The target is the phosphate-specific transport system accessory protein PhoU from a Verrucomicrobiales bacterium.

Target sequence: MSSHILKNYDSDLRDLKDSVIKMGSAALSALEKAVEGLLEGDRDKCYDVIDGGESINAQEKIIDEQGMSILLRFNPVASDLRQVVASINICRSLERISDHTVTVAKRSRKILKSGIMSEARLVDPLFREVQKIASAALISYSDSDEEVAMKVIKMDKRVDKIHKSLAKTLSARIVEVGEETKSLLHIIFISRSLELIADLAVNIAEDVVFITSAEDIRHT

Starting minibinder, the first template: SSSPSAEDYGAADGIEDEADAEELEALYSELWDLFDANDSEDDDNPPTPEEQAVQERLRALLKKHAQ

In silico complex, binder last:
């Protein structure tokens, strides 16, 4: 076995991780832009997010191929196998985050056709909590930081509470006013997408724990 | 026995009639799917008759449980 094979192995593992981080950063940037578009009344930001979704999907394919190539060429074992498997799973979670981000942008674009709705500002505190969770999940992967990942796993309770409070408030508005029902529903569905993004970020953090510790497998 | 899913749209939280809570979440899920299917910018449209019917049932159910 030549030293070129071992250098290629370490390089390919690093490239896989870098590709996942790049995809995650793009997904989080898109989420921020989509919510900024909604809150600022900027439909162009919403269009940019929608148009950018294809690029994030292309990154998933690249990561999937990188992971499969490593498995086929190097047959990794133990922690390296965990890293490759978890990285592929994290990539799929990031693709689903990106899909929900595009959905948020599409619904925001629909709302904004009629101008800014004051009720949309209810999204901001929810978005801020989701952004914290998603950023921390990606940082935990980037740094291989089990402690941060475990904190993320405990963070989703507040998101659920904010989402439920928003959904109840807007459901009451639907009854009260009757008009703008479709736009109020879009805001509830944006809130649902944000909650699902937080759930996916928790899944990413669980995958980081899988990489960094044998404890999920050997805790007996 | 399967219990009704207290669903992810959040608006049914606190409704004690389980059949009504389940129907409410189903109506939200149906509207989610209808909105998703109708995402064309060029189809900026009022609710279709199907959407309108589901919205009217949703409002009636929400009104029943208002308080």
């Amino acid at each position: 076995m030549s030293s070129h094979i071992l250098k290629n192995y370490d390089s390919d593992l690093r490239d896989l991780k870098d590709s996942v981080i790049k995809m995650g950063s793009a997904a989080l940037s898109a989420l921020e832009k989509a919510v900024e578009g909604l809150l600022e009344g900027d439909r162009d930001k919403c269009y940019d997010v929608i148009d950018g979704g294809e690029s994030i999907n292309a990154q998933e394919k690249i990561i999937d191929e990188q992971g499969m190539s490593i498995l086929l060429r190097f047959n990794p074992v133990a922690s390296d196998l965990r890293q490759v498997v978890a990285s592929i799973n994290i990539c799929r979670s990031l693709e689903r985050i990106s899909d929900h981000t595009v959905t948020v942008a599409k619904r925001s674009r629909k709302i904004l056709k009629s101008g800014i709705m004051s009720e949309a500002r209810l999204v901001d505190p929810l978005f801020r909590e989701v952004q914290k969770i998603a950023s921390a999940a990606l940082i935990s992967y980037s740094d291989s930081d089990e402690e941060v990942a475990m904190k993320v796993i405990k963070m989703d309770k507040r998101v659920d509470k904010i989402h439920k409070s928003l959904a109840k408030t807007l459901s009451a508005r639907i009854v009260e006013v009757g008009e703008e029902t479709k736009s109020l529903l879009h805001i509830i569905f944006i809130s649902r997408s944000l909650e699902l993004i937080a759930d996916l970020a928790v899944n990413i953090a669980e995958d980081v724990v899988f990489i960094t510790s044998a404890e999920d497998i050997r805790h007996t | 026995s399967s219990s009704p899913s207290a669903e992810d749209y959040g608006a049914a939280d606190g409704i004690e009639d389980e059949a009504d809570a389940e129907e409410l979440e189903a109506l939200y899920s149906e509207l989610w799917d209808l909105f998703d299917a109708n995402d064309s910018e060029d189809d900026d449209n009022p609710p279709t008759p199907e959407e309108q019917a589901v919205q009217e049932r949703l409002r009636a159910l929400l009104k029943k449980h208002a308080q």

All structures and binding outcomes here are computed predictions, and none has been measured.

## Candidate 1

Is a binder carrying Ala12→Ile and Ser40→Thr predicted to bind more poorly than the template?

Result: No, it is predicted to bind more strongly and becomes the new template. In the binder's first helix, Ala12 has no lasting contact, whereas isoleucine reaches target Lys164, Ala167 and Lys168. Lysine's long hydrocarbon stem makes a useful surface for a nonpolar side chain. Loop position 40 keeps its backbone hydrogen bond to target Lys110. The added packing is the likelier explanation, although neither mutation is tested alone.

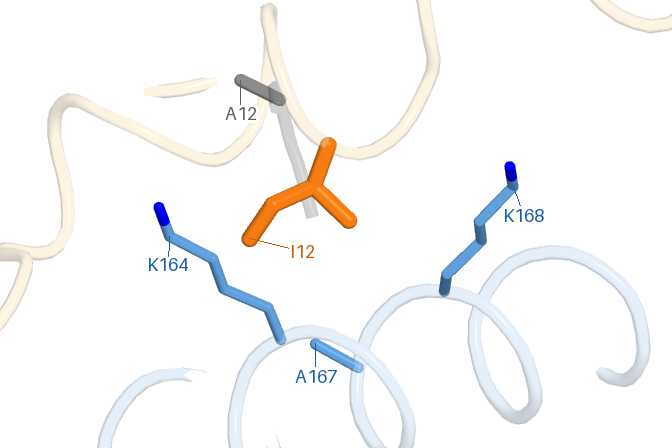
Ala12→Ile beside target Lys164, Ala167 and Lys168, with the old side chain gray, the new one orange and target residues blue. Dashes in these pictures mark polar contacts in a single prediction; the discussion ignores those that don't recur across predictions.

## Candidate 2

Is the effect of Tyr28→Phe and Glu51→Met on predicted affinity positive, negative or null?

Result: Negative, so the template stays. In the binder's second helix, phenylalanine lies against target Leu185 and Phe189 just as tyrosine does. In the third helix, Glu51 forms a salt bridge with target Lys182, which uncharged methionine only grazes. Losing that charge pair may account for the decline, but the missing tyrosine hydroxyl could also matter.

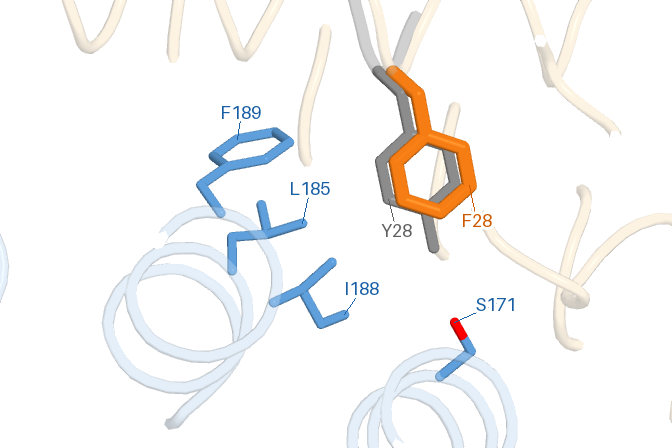
Tyr28→Phe with target Ser171, Leu185, Ile188 and Phe189.

## Candidate 3

How do Glu7→Pro and Asp13→Ile rate as changes to the binder?

Result: Most likely neutral for predicted binding, and neither is adopted here. Loop residue Glu7 has no steady partner, while proline rests against target Arg192. Isoleucine at 13 gives up aspartate's hydrogen bond to target Ser171 and merely brushes that area. Binder Tyr28 now bonds to the serine, so gains and losses may cancel.

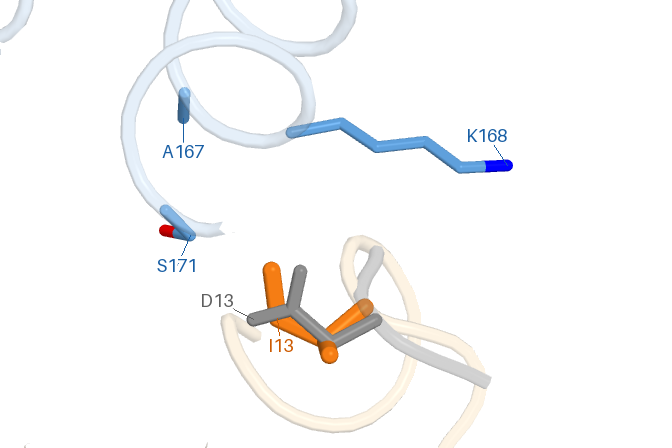
Asp13→Ile near target Ala167, Lys168 and Ser171.

## Candidate 4

In which direction do Tyr28→Phe and Trp32→Tyr push predicted binding?

Result: Downward, and the template is unchanged. Binder position 28 again keeps its packing. One turn along the helix, Trp32 spans target Phe189 and Arg192, but the smaller tyrosine reaches only Phe189. A broad ring may suit this spot because it can cover both an aromatic neighbour and an arginine. Still, Tyr28→Phe appears in both this candidate and candidate 2, so it may contribute.

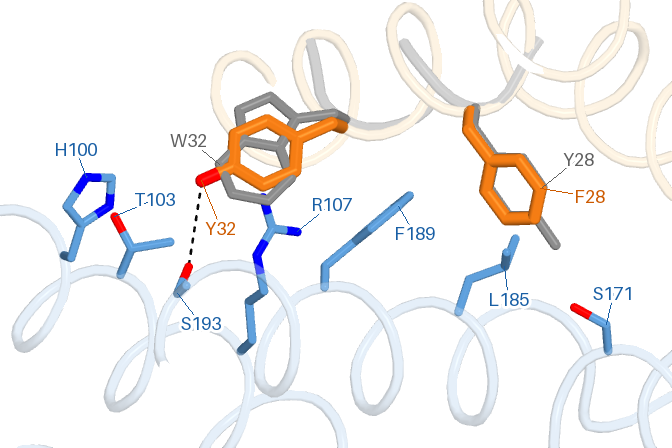
Trp32→Tyr and Tyr28→Phe amid target residues including Arg107, Ser171, Leu185 and Phe189.

## Candidate 5

Would Ser3→Arg and Pro4→Ser leave the binder with weaker predicted binding than the template?

Result: Yes, and both are dropped. In the binder's opening loop, Ser3 hardly meets target Glu195 and Asp199, while arginine forms salt bridges with both. Serine at 4 loses proline's packing against Glu195, and binder Tyr9 and Ile12 each lose a contact too. Exposed salt bridges on a flexible end may be worth too little to offset that packing.

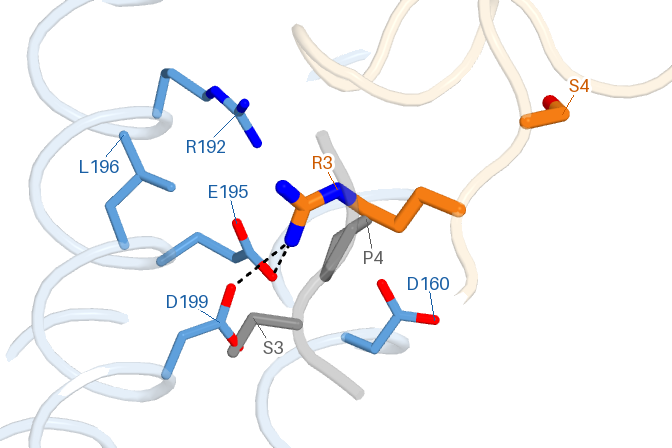
Ser3→Arg and Pro4→Ser near target Arg192, Glu195 and Asp199, with the old binder laid onto the new pose.

## Candidate 6

What effect do Asp13→Ile and Gln55→Met have on computed affinity?

Result: A positive one, and both enter the template. Binder position 13 again trades its hydrogen bond to target Ser171 for glancing contact. In the third helix, methionine packs against target Thr181, Lys182 and Leu185, as glutamine does, but its nonpolar chain plausibly suits the leucine better. Binder Glu7 also gains a salt bridge to target Arg192. Candidate 3 hints that Met55 matters more than Ile13, though its proline clouds the comparison.

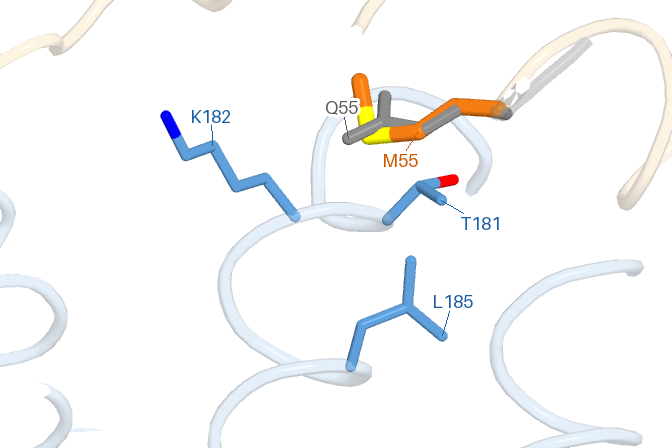
Gln55→Met with target Thr181, Lys182 and Leu185.

## Candidate 7

How should Ile13→Val and Leu31→Ala be rated for predicted binding?

Result: Most likely beneficial, and both are carried forward. Valine at 13 remains at the fringe, just brushing target Ser171. In the binder's second helix, alanine retains leucine's contact with target Phe189. Binder Asp39 switches from target Lys106 and Arg109 to Lys182 and His186, and binder Tyr9 gains target Ala167. Smaller side chains may let the binder settle differently, but the local contacts do not explain the gain.

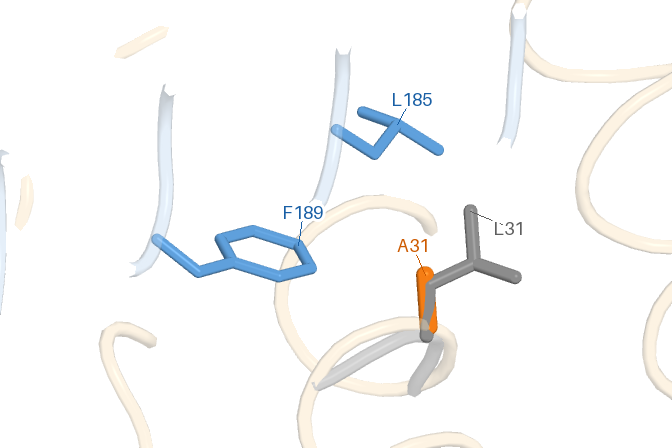
Leu31→Ala beside target Leu185 and Phe189.

## Candidate 8

Which way does modelled binding move with Ile12→Tyr and Asp42→Glu?

Result: Downward, so the template stands. Of isoleucine's target partners, Lys164, Ala167 and Lys168, tyrosine keeps only the first. In the binder's long loop, Asp42 forms salt bridges with target Arg43 and Lys113, hydrogen-bonds to Tyr47 and packs against Tyr47 and Arg109. Glutamate holds none of these despite having the same charge. Both positions may depend on a close fit that a longer side chain spoils.

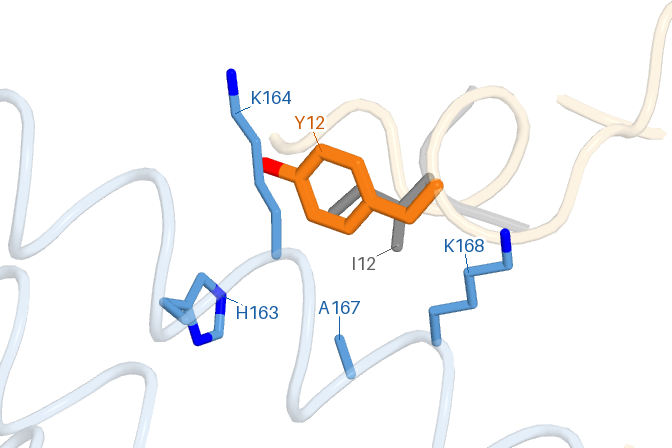
Ile12→Tyr with target His163, Lys164, Ala167 and Lys168.

## Candidate 9

Is it true that Asp42→Asn and Leu62→Ala weaken predicted binding?

Result: Yes, greatly, and neither is kept. Asparagine resembles aspartate in size but lacks its charge, and it loses all of Asp42's steady contacts. Together with the glutamate variant, this suggests that length and charge both count. In the binder's third helix, Leu62 packs on target Ser171 and Ile174, whereas alanine only skims Val175. Separate patches thus lose contacts at once, which may explain the size of the drop.

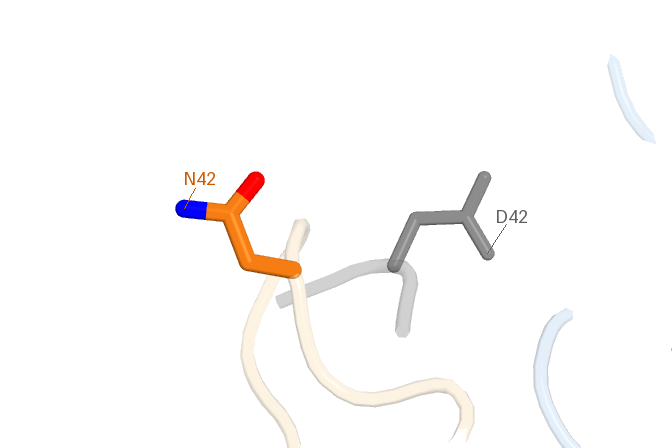
Asp42→Asn, with the old binder laid onto the new pose and no target residue close enough to draw.

## Candidate 10

Do Glu7→Trp and Phe35→Asp have a positive, negative or null effect on predicted affinity?

Result: Strongly negative, and the template holds. Tryptophan at 7 packs against target Phe189 and Arg192 but forfeits glutamate's salt bridge to Arg192 and hydrogen bond to His163. Phe35, in the binder's second helix, covers target Lys182, Leu185, His186 and Phe189. Aspartate instead forms salt bridges with target Arg107 and Lys110 and hydrogen-bonds to His186. These polar links probably cannot replace an aromatic ring on a largely nonpolar patch.

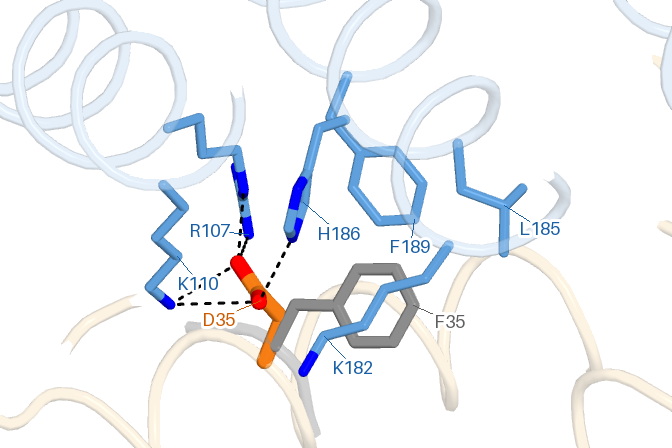
Phe35→Asp with target Arg107, Lys110, Lys182, Leu185, His186 and Phe189.

## Candidate 11

What rating do Phe35→Leu and Leu58→Glu earn for modelled binding?

Result: Most likely very harmful, and both are discarded. Leucine at 35 keeps target Lys182 and Leu185 but no longer reaches His186 or Phe189. In the binder's third helix, glutamate at 58 still meets target Leu185, now placing a charge against a hydrophobic side chain. The binder's pose shifts, perhaps because both mutations disturb the same patch.

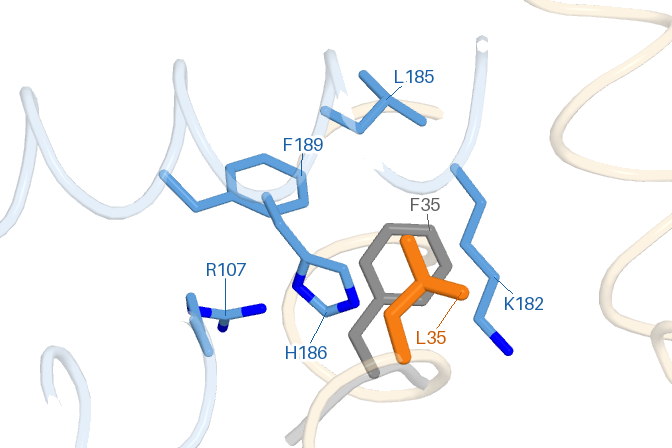
Phe35→Leu with target Arg107, Lys182, Leu185, His186 and Phe189.

## Candidate 12

In which direction do Ala6→Glu and Val13→Gln take predicted binding?

Result: Downward, leaving the template in place. Loop residue Ala6 scarcely meets target Arg192, and glutamate there bonds to it through the backbone. Glutamine at 13 turns valine's faint contact with target Ser171 into a hydrogen bond. Meanwhile, binder Tyr9 loses target Ala167, and binder Asp39 loses target Lys182 and His186. The new bonds do not explain the decline, though these indirect losses might.

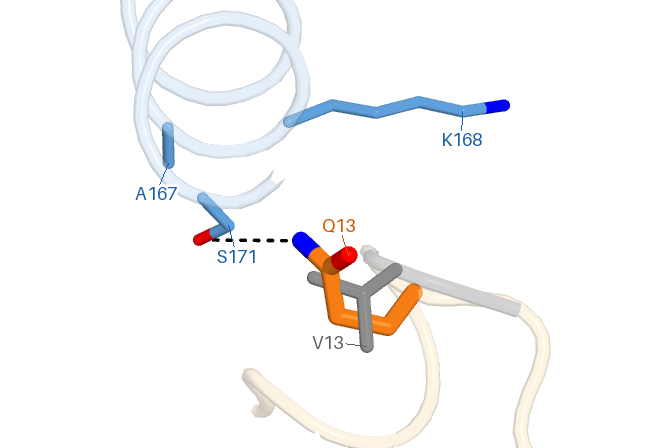
Val13→Gln near target Ala167, Lys168 and Ser171.

## Candidate 13

Is the binder with Tyr28→Gln and Ala31→Glu expected to bind more poorly than the template?

Result: Yes, far more poorly, and it is set aside. Binder Tyr28 now hydrogen-bonds to target Ser171 and packs on Leu185, Ile188 and Phe189, of which glutamine retains only Phe189. Glutamate at 31 keeps alanine's contact with Phe189 and adds a salt bridge to target Arg107, but the pose shifts. Two polar side chains are probably a poor match for this hydrophobic surface.

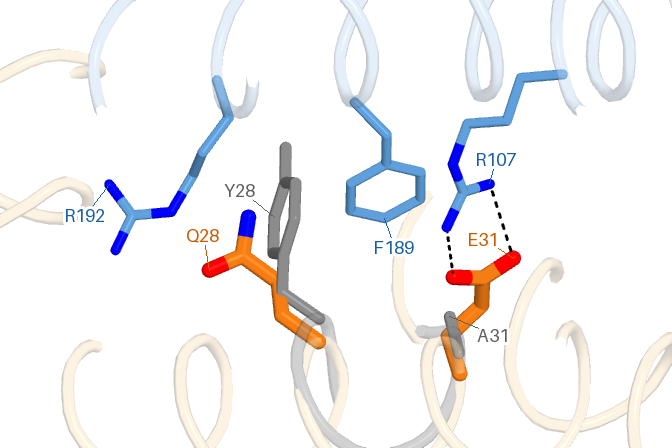
Tyr28→Gln and Ala31→Glu near target Arg107, Phe189 and Arg192, with the old binder laid onto the new pose.

## Candidate 14

What is the effect of Tyr9→Ser and Glu51→Leu on computed affinity?

Result: Strongly negative, so neither is retained. In the binder's first helix, Tyr9 packs against target Ala167 and Ile188, while the short serine finds no stable partner. Nearby Ile12 also loses target Ala167 and Lys168, suggesting that the tyrosine helps seat this helix. Leucine at 51, like methionine earlier, gives up the salt bridge to target Lys182 and may add to the loss.

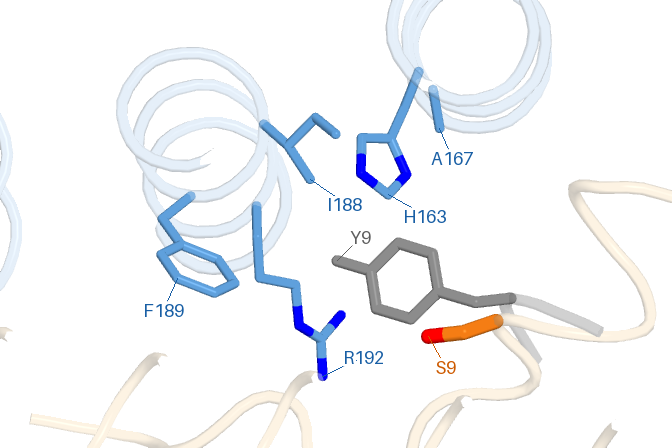
Tyr9→Ser with target His163, Ala167, Ile188, Phe189 and Arg192.

## Candidate 15

How do Tyr9→Asp and Glu41→Trp rate for predicted binding?

Result: Most likely very harmful, and the template is unchanged. Aspartate at 9 loses the packing on target Ala167 and Ile188, and binder Glu7 parts from target Arg192. Loop position 41 only grazes target Arg109 as either glutamate or tryptophan. Although the mutations are paired, this and the serine variant point to a need for a large side chain at 9.

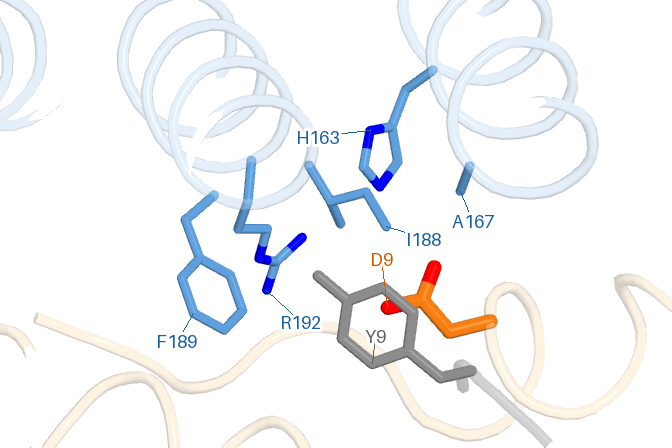
Tyr9→Asp with target His163, Ala167, Ile188, Phe189 and Arg192.

## Candidate 16

Where do Asp44→Gln and Arg59→Tyr send modelled binding?

Result: Downward, and neither is adopted. Glutamine in the binder's long loop loses Asp44's salt bridge to target Lys113. In the third helix, tyrosine preserves Arg59's packing on target Ile174, Val175 and Gly178 but loses its hydrogen bonds to the backbone of Ile174 and Val175. Arginine suits such a helix end, where carbonyl oxygens lie exposed. Either loss could explain the outcome.

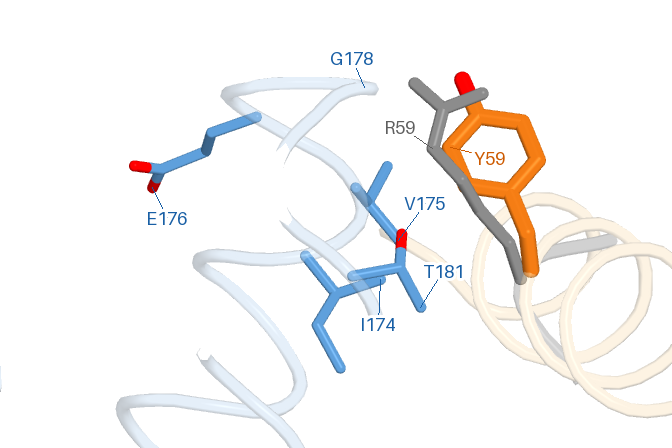
Arg59→Tyr with target Ile174, Val175, Glu176, Gly178 and Thr181.

## Candidate 17

Do Glu7→Gln and Phe35→Leu make predicted binding poorer than the template's?

Result: Yes, so the template stays. Glutamine at 7 keeps the hydrogen bond to target His163 and the packing on Arg192. It escapes the like charge of target Glu195 but loses the Arg192 salt bridge. Leucine at 35 again misses target His186 and Phe189, despite new backbone bonds to Arg107 and Lys110. The decline is milder than in candidate 11, suggesting that Leu58→Glu adds to the damage there.

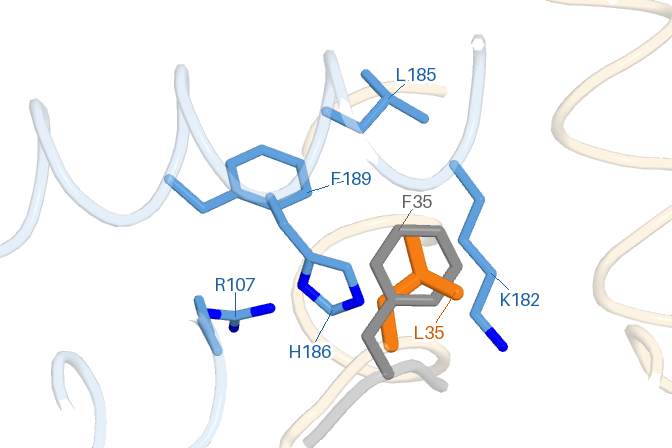
Phe35→Leu among target Arg107, Lys182, Leu185, His186 and Phe189.

## The final design

Candidate 7 is the best overall, with a confidently modelled interface and far better predicted binding than the start. Its accumulated mutations are Ala12→Ile, Asp13→Val, Leu31→Ala, Ser40→Thr and Gln55→Met.

Final sequence: SSSPSAEDYGAIVGIEDEADAEELEALYSEAWDLFDANDTEDDDNPPTPEEQAVMERLRALLKKHAQ

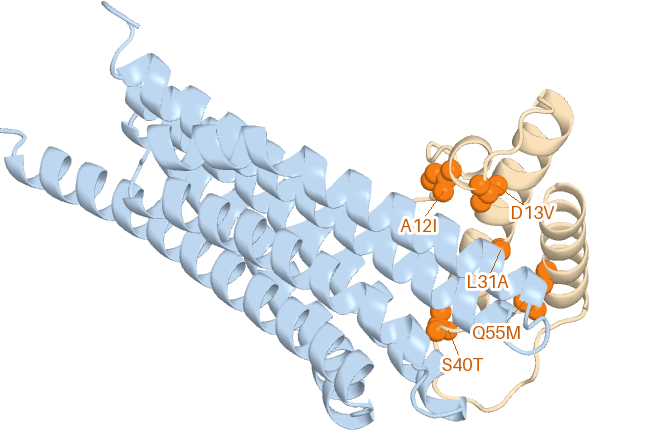
The whole final complex, with the target pale blue, the binder pale orange and side chains that differ from the start as orange spheres.

## What the target wants

Because the mutations come in pairs, preferences at single positions are inferences. The predictions favor covering target Leu185, Ile188 and Phe189 with the binder's aromatic Tyr28, Trp32 and Phe35, supported by nonpolar Met55 and Leu58, with a small alanine sufficing at 31. Around target Ala167, they favor a large Tyr9 and a branched Ile12. Near target Ile174, they favor Leu62 for packing and Arg59 for backbone hydrogen bonds.

Around this core, the predictions favor acidic binder residues facing basic target ones: Glu7 with Arg192, Asp39 with Lys110 and Lys182, Asp42 with Arg43 and Lys113, Asp44 with Lys113, and Glu51 with Lys182. They disfavor shrinking the aromatic side chains, putting charges on the hydrophobic patch, lengthening or neutralizing Asp42, and trading established packing for new polar contacts.